Target, the sulfurtransferase TusA: MSVTPNQTLDARNMSCPMPVLKTKKAMKGMEIGHVLEIIATDPGSMKDMASFCRTTGQELISSEEKSDKTYRFLIKKNK

Starting nanobody, numbered sequentially along the chain: QVQLQESGGGLVQAGGSLRLSCAASGNIDIIFFSGWYRQAPGKERELVAGINIDGSIRYADSVKGRFTISRDNAKNTVYLQMNSLKPEDTAVYYCAVLVVNRRSDDPFQLYWGQGTQVTVSS

The predicted pose of the binder on its target:
Amino acid sequence: MSVTPNQTLDARNMSCPMPVLKTKKAMKGMEIGHVLEIIATDPGSMKDMASFCRTTGQELISSEEKSDKTYRFLIKKNK
Amino acid sequence: QVQLQESGGGLVQAGGSLRLSCAASGNIDIIFFSGWYRQAPGKERELVAGINIDGSIRYADSVKGRFTISRDNAKNTVYLQMNSLKPEDTAVYYCAVLVVNRRSDDPFQLYWGQGTQVTVSS
């Protein structure tokens, strides 16, 4: 992975829809072009983040399930 | 604004059933998530069941096989059928709806119902 995040959001131990809501709030304060890293534990986050990016016009750079059952997302703010 | 109308709670004996309803009304463009949380005395609010925009469904492990979530997209209503109820299901149940309004500068808004008490006696 060659992308270095500008900010990291810890969304572990949260159930849907809370990781998406926290992601929206974190991105509101970010500059366009910056990348947010999100770490979550809710397996539903994989689909939630994809849907978030689609509905808001943000770019989902990567979406990964880790062996420890955490989920890592990189989202670039386009809007 | 969006308003949530919850119904269906009450007192039942163990092994009984209840059906919760939550109807969303008002300025609704897209529902991203709808579902149910619950909070027992002295405990944190926990997700019970939810349906995402893509139709995927989630349940807390403690309710799998006993509870069924469903929705009627035409009525913007989400339902929770609770079967084989146990005393540990006793809690205030809250409807939660995450609405997207594509014309807003803050498009994601989370709405909570007023809460409905479910009491399961042994």
């Amino acid at each position: 992975m060659s992308v270095t995040p500008n900010q990291t959001l810890d969304a572990r131990n949260m159930s849907c829809p809370m990781p998406v809501l926290k992601t929206k709030k974190a991105m509101k304060g970010m500059e366009i072009g910056h990348v947010l890293e999100i770490i979550a534990t809710d397996p539903g986050s994989m689909k939630d983040m994809a849907s978030f990016c689609r509905t808001t016009g943000q770019e989902l750079i990567s979406s990964e399930e880790k062996s420890d059952k955490t989920y890592r997302f990189l989202i670039k703010k386009n809007k | 604004q969006v308003q949530l109308q919850e119904s269906g709670g009450g007192l039942v004996q163990a092994g009984g059933s209840l059906r919760l309803s939550c109807a969303a009304s008002g300025n609704i463009d897209i529902i991203f998530f709808s579902g149910w949380y619950r909070q027992a005395p002295g405990k944190e609010r926990e997700l019970v069941a939810g349906i995402n925009i893509d139709g995927s469904i989630r349940y807390a492990d403690s309710v799998k096989g006993r509870f069924t979530i469903s929705r009627d997209n035409a009525k913007n209503t989400v339902y929770l059928q609770m079967n084989s109820l146990k005393p540990e299901d006793t809690a205030v149940y809250y409807c939660a709806v995450l609405v997207v309004n594509r014309r807003s500068d803050d498009p994601f808004q989370l709405y909570w119902g007023q809460g409905t008490q479910v009491t399961v006696s042994s």

Every structure and binding outcome here is a computed prediction rather than a measurement.

## Design 1: D54N

Q: If the starting nanobody, our first parent sequence, acquires D54N, which way would predicted binding move?

A: Probably nowhere. Asp54, in the binder's CDR2 loop, only grazes the target's Lys47, and neutral Asn grazes Lys47 and Ser51. The charge seems dispensable here, and the parent sequence stays.

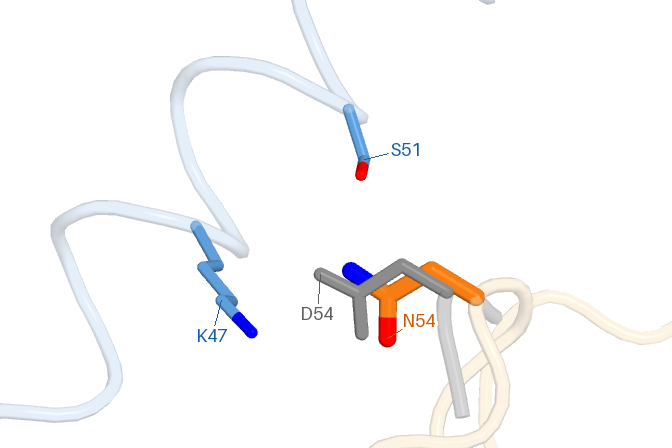
D54N beside target Lys47 and Ser51, with the old side chain gray, the new one orange and target residues blue. Only one of the repeated predictions is pictured each time, with dashes for its possible hydrogen bonds; the text counts only contacts that most of the models share.

## Design 2: S56T and F108I

Q: Could S56T with F108I boost binding?

A: No, it likely stays level, so neither is kept. In CDR2, Thr56 skims the target's Lys47 as Ser did. In CDR3, Phe108 rests against the target's helical Val20, Lys24, Phe52 and Thr56, with a backbone hydrogen bond to Lys24. Smaller but still hydrophobic, Ile loses only Val20.

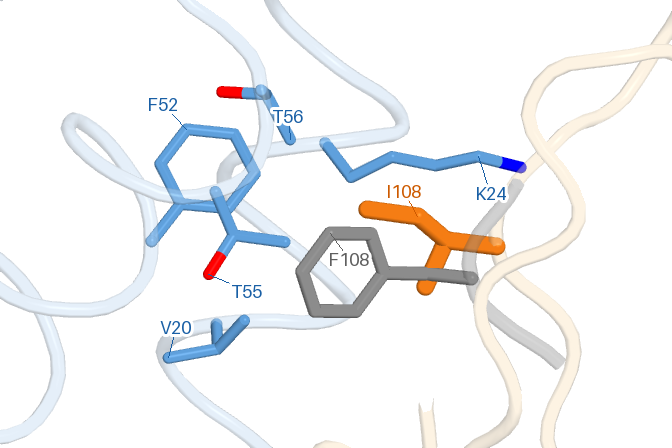
F108I with target Val20, Lys24, Phe52 and Thr56.

## Design 3: F32Y

Q: Does the F32Y variant bind less well than the parent sequence?

A: No, it is predicted to bind about as well. Phe32, in CDR1, lies against the target's Val20, Asp48, Ser51 and Phe52. Tyr hydrogen-bonds to Asp48 but leaves Val20 and Phe52, while the binder's Asn52 loses its own bond to Asp48. The exchange appears even, and Phe remains.

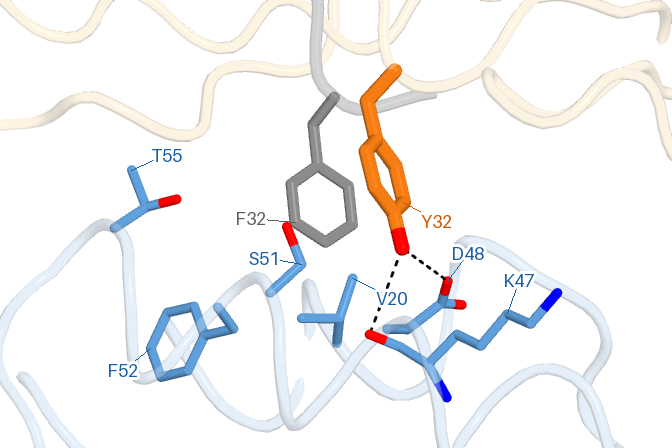
F32Y with target Val20, Asp48, Ser51 and Phe52.

## Design 4: F108L

Q: Suppose the parent sequence acquires F108L. Where would binding go?

A: It most likely stays flat. Leu keeps the backbone bond and the packing against the target's Val20, Lys24 and Phe52, losing Thr56. An aromatic ring seems optional here, but the mutation is not adopted.

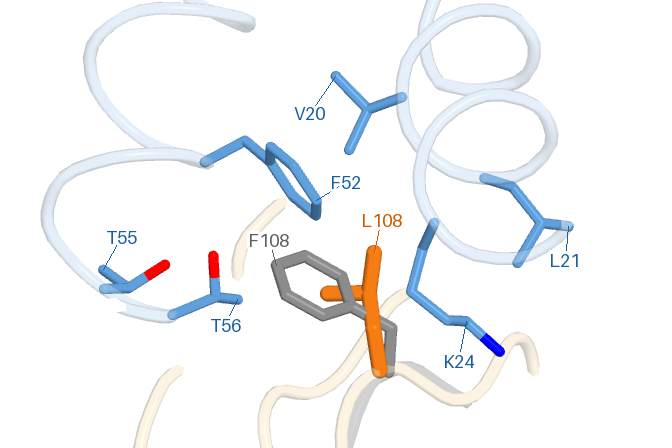
F108L with target Val20, Lys24, Phe52 and Thr56.

## Design 5: F33S and N52L

Q: Could F33S with N52L strengthen binding?

A: No, the pair likely weakens it and is dropped. In the parent, CDR1's Phe33 covers the target's loop residues Cys16 and Pro17, and CDR2's Asn52 hydrogen-bonds to the target's Asp48. The variant cannot be placed reliably. Ser lacks the ring and Leu the polar amide, so either could be responsible.

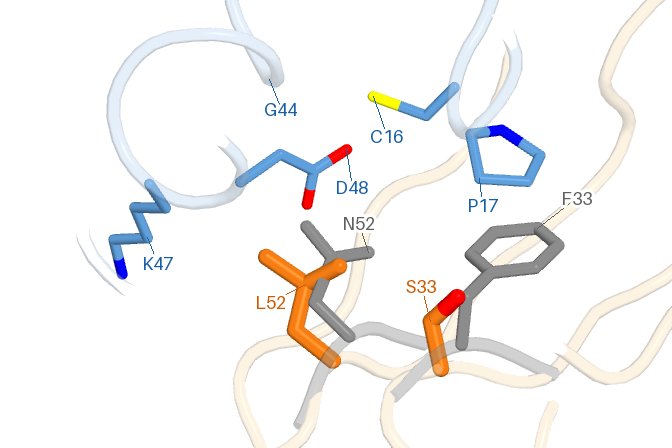
F33S and N52L with target Cys16, Pro17 and Asp48.

## Design 6: F32G and F108D

Q: Does the variant with F32G and F108D bind less well?

A: Yes, it is predicted to, and the parent sequence stands. Its position on the target is uncertain. Both original rings touch the target's Val20 and Phe52. Gly removes one and Asp replaces the other with a charge, plausibly stripping hydrophobic cover, though their effects cannot be separated.

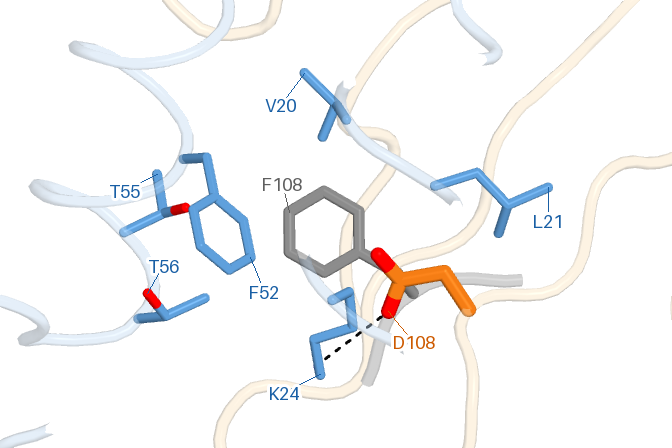
F108D with target Val20, Lys24 and Phe52.

## Design 7: D54Q and L110W

Q: With D54Q and L110W added, which way would binding move?

A: Downward, most likely, so both are discarded. No dependable binding geometry emerges. Asp54 is peripheral, whereas CDR3's Leu110 sits against the target's Leu21. Bulky Trp might crowd that contact, but the longer Gln could also contribute.

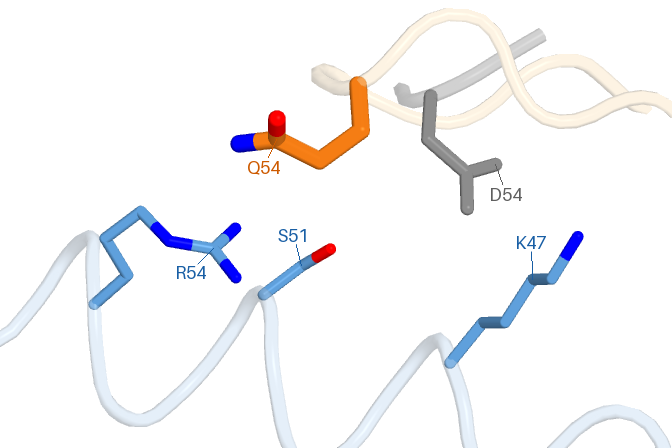
D54Q with target Lys47, Ser51 and Arg54.

## Design 8: F108Y

Q: Could F108Y tighten binding?

A: No, predicted binding holds level. Tyr reproduces Phe's contacts with the target's Val20, Lys24, Phe52 and Thr56, and its hydroxyl finds no partner. The parent sequence is unchanged.

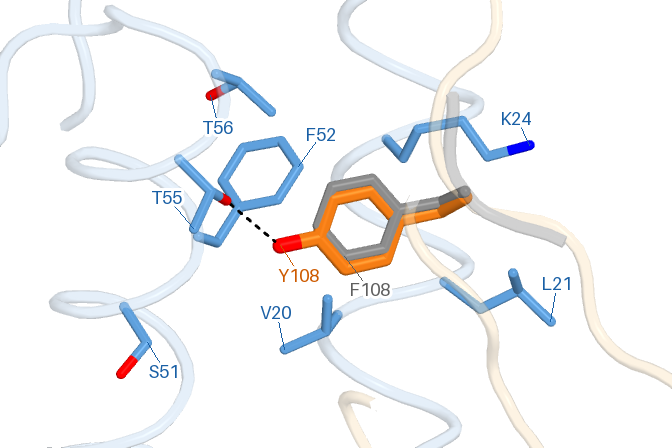
F108Y with target Val20, Lys24, Phe52 and Thr56.

## Design 9: F33P

Q: Is the F33P variant a weaker binder than the parent sequence?

A: Yes, weaker in the prediction, and without a trustworthy placement. Pro removes the ring covering the target's Cys16 and Pro17 and constrains the CDR1 backbone. Either could matter, and Phe stays.

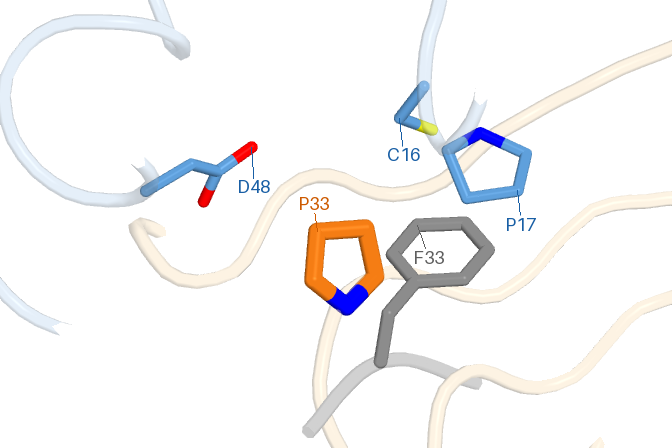
F33P with target Cys16 and Pro17.

## Design 10: F108W

Q: If the parent sequence takes on F108W, how would binding shift?

A: Upward, most likely. Trp keeps the backbone bond and the target's Val20, Lys24 and Phe52, trading Thr56 for a hydrogen bond to Thr55. The binder's Leu98 also reaches the target's Leu21, though some contacts fade elsewhere. A broad ring with a hydrogen-bond donor may offer what Ile, Leu and Tyr do not. This becomes the parent sequence.

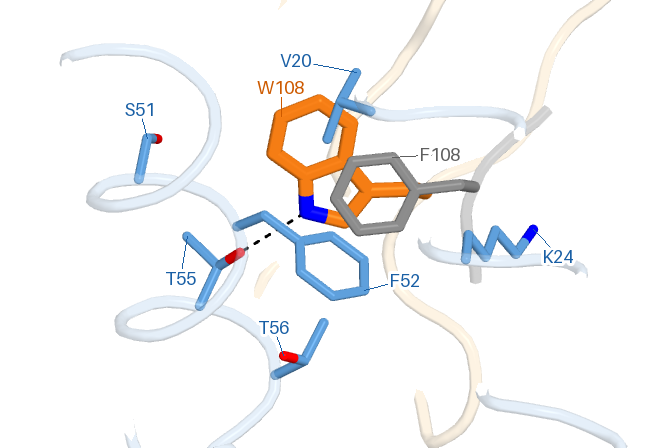
F108W with target Val20, Lys24, Phe52 and Thr55.

## Design 11: R58T and W108M

Q: Could R58T with W108M improve binding?

A: No, they likely reduce it and are set aside. CDR2's Arg58 hydrogen-bonds to the target's Ser15 in this parent, while shorter Thr makes no lasting contact. Met108 holds the target's Lys24 and Phe52 but loses Val20 and the Thr55 bond. Either loss might explain the decline.

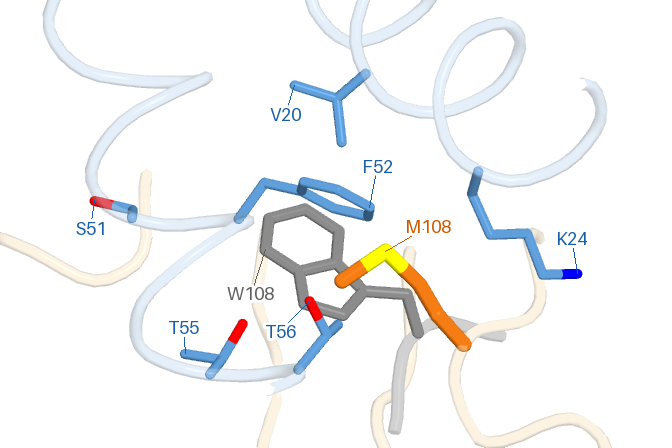
W108M with target Val20, Lys24, Phe52 and Thr55.

## Design 12: L98P

Q: Does the L98P variant bind less well?

A: Yes, far less well by prediction, with no reliable arrangement on the target. Leu98, early in CDR3, meets the target's Pro17 and Leu21. Pro shortens that hydrophobic reach and may distort the base of the loop. Leu is retained.

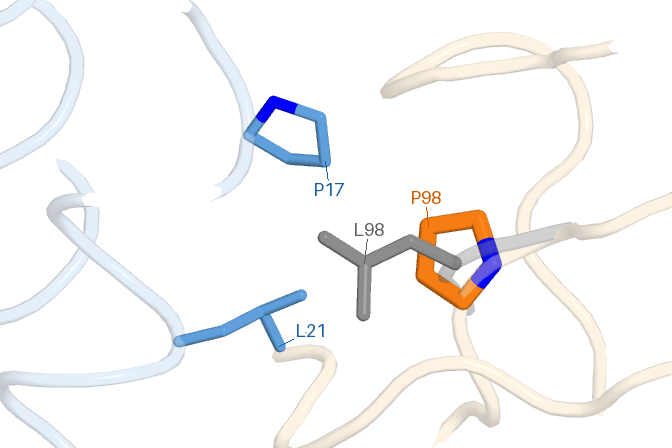
L98P laid onto the earlier design's pose, with target Pro17 and Leu21.

## Design 13: V100L

Q: Were the parent sequence to acquire V100L, where would binding head?

A: Sharply downward, most likely, so Val stays. CDR3's Val100 only brushes the target's Thr55, and the variant's placement is unresolved. So light a contact does not explain so large a drop.

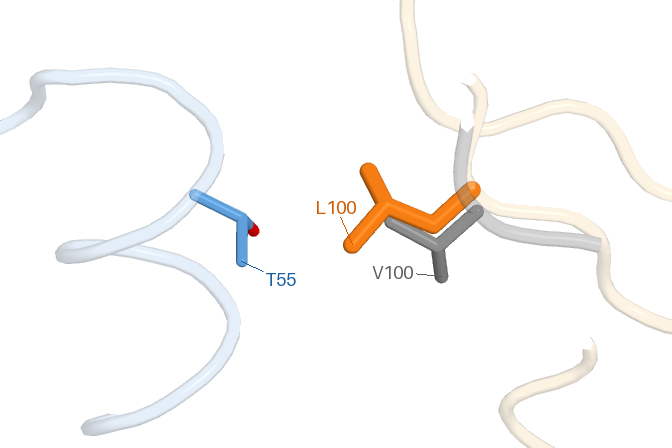
V100L with target Thr55.

## Design 14: S34G and R102Y

Q: Could S34G with R102Y boost binding?

A: Yes, likely by a large margin, making this the parent sequence. CDR1's position 34 has no stable target contact before or after, and CDR3's Tyr102 merely grazes the target's Thr55, where Arg held nothing.

The binder shifts, however. Its Phe32 leaves the target's Asp48 for Val20 and Phe52, and its framework Tyr37 regains a hydrogen bond to the target's Cys16 backbone, while some CDR3 contacts lapse. The benefit may come from this reseating, and neither mutation can be credited alone.

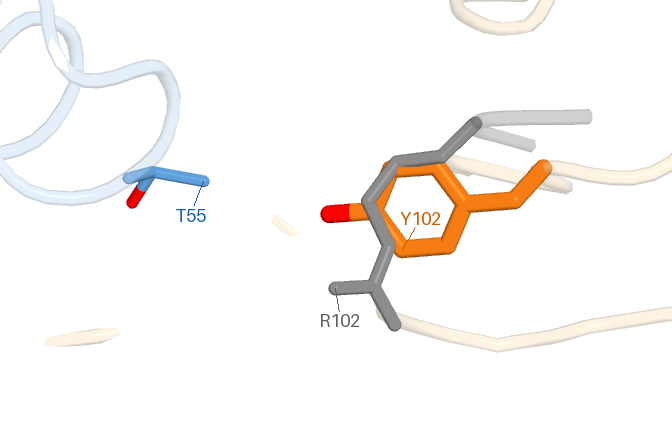
R102Y near target Thr55, with the old binder laid onto the new pose.

## Design 15: F32L and Y102F

Q: Does the variant with F32L and Y102F bind less well?

A: Yes, it is expected to bind much less well, and neither is kept. The model cannot position it with confidence. Leu may underfill Phe32's place against the target's Val20, Ser51 and Phe52, while Phe102 lacks Tyr's hydroxyl near the target's Thr55. The cause could be either.

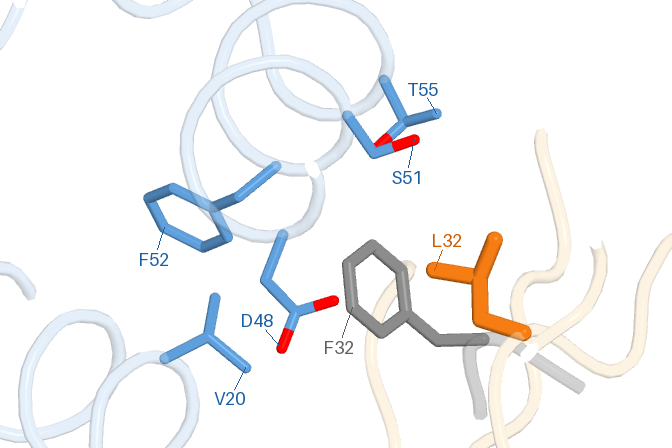
F32L with target Val20, Ser51 and Phe52.

## Design 16: S56T and L110M

Q: If S56T and L110M enter the parent sequence, which way would binding move?

A: Steeply downward, most likely, so neither carries forward. Thr56 loses Ser's contact with the target's Lys47, while Met110 still meets the target's Leu21. The binder moves, and its Phe32 abandons the target's Val20, Ser51 and Phe52 for Asp48. That may be the cost, although the responsible mutation is unclear: S56T appeared harmless in Design 2, in a different setting.

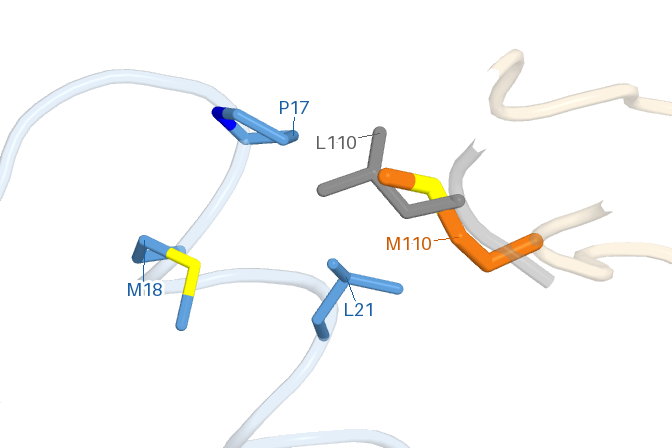
L110M with target Pro17, Met18 and Leu21.

## Design 17: F33W

Q: Could F33W strengthen binding?

A: Yes, a large gain is predicted, and it is kept. Trp covers the target's Cys16 and Pro17 as Phe did. The binder's Tyr37 adds packing and a hydrogen bond at the target's Ser15, and its Arg58 trades the target's Cys16 and Asp48 for Pro43. The wider ring may seat this loop better, consistent with the declines in designs carrying Ser or Pro here.

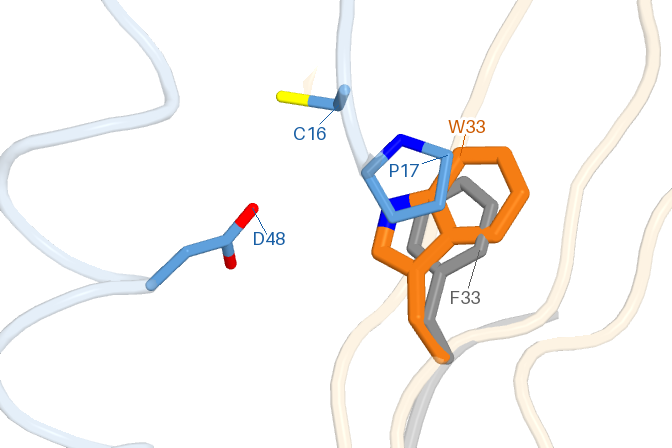
F33W with target Cys16, Pro17 and Asp48.

## What the predictions favor

The best design combines F33W, S34G, R102Y and F108W. It is predicted to bind far better than the start, with a confidently modelled interface.

Final sequence: QVQLQESGGGLVQAGGSLRLSCAASGNIDIIFWGGWYRQAPGKERELVAGINIDGSIRYADSVKGRFTISRDNAKNTVYLQMNSLKPEDTAVYYCAVLVVNYRSDDPWQLYWGQGTQVTVSS

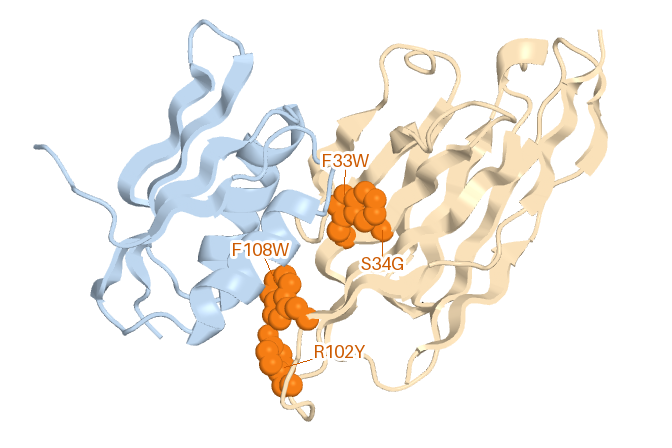
The final complex, with the target pale blue, the binder pale orange and side chains that differ from the start as orange spheres.

The predictions favor aromatic cover on two parts of TusA. On the target's Ser15–Pro17 loop, they prefer Trp at binder position 33, with Tyr37 hydrogen-bonding to the loop's backbone. On the helices, they favor binder Phe32 against Val20, Ser51 and Phe52, and binder Trp108 against Lys24, Phe52, Thr55 and Thr56. Binder Leu98 and Leu110 add hydrophobic contact at the target's Pro17 and, for Leu110, Leu21. Gly34 and Tyr102 are supported only as a pair.

Polar residues complete the modelled interface. Binder Asn52 hydrogen-bonds to the target's Asp48 and Ser51, and binder Asp54, Arg58 and Asp106 form salt bridges with the target's Arg54, Asp42 and Lys25, respectively.

The predictions argue against Pro at binder positions 33 or 98 and Leu at 100. Shrinking the rings at 32 or 33, putting Asp or Met at 108, and replacing Asn52, Arg58 or Leu110 also look risky, though that evidence comes only from paired mutations.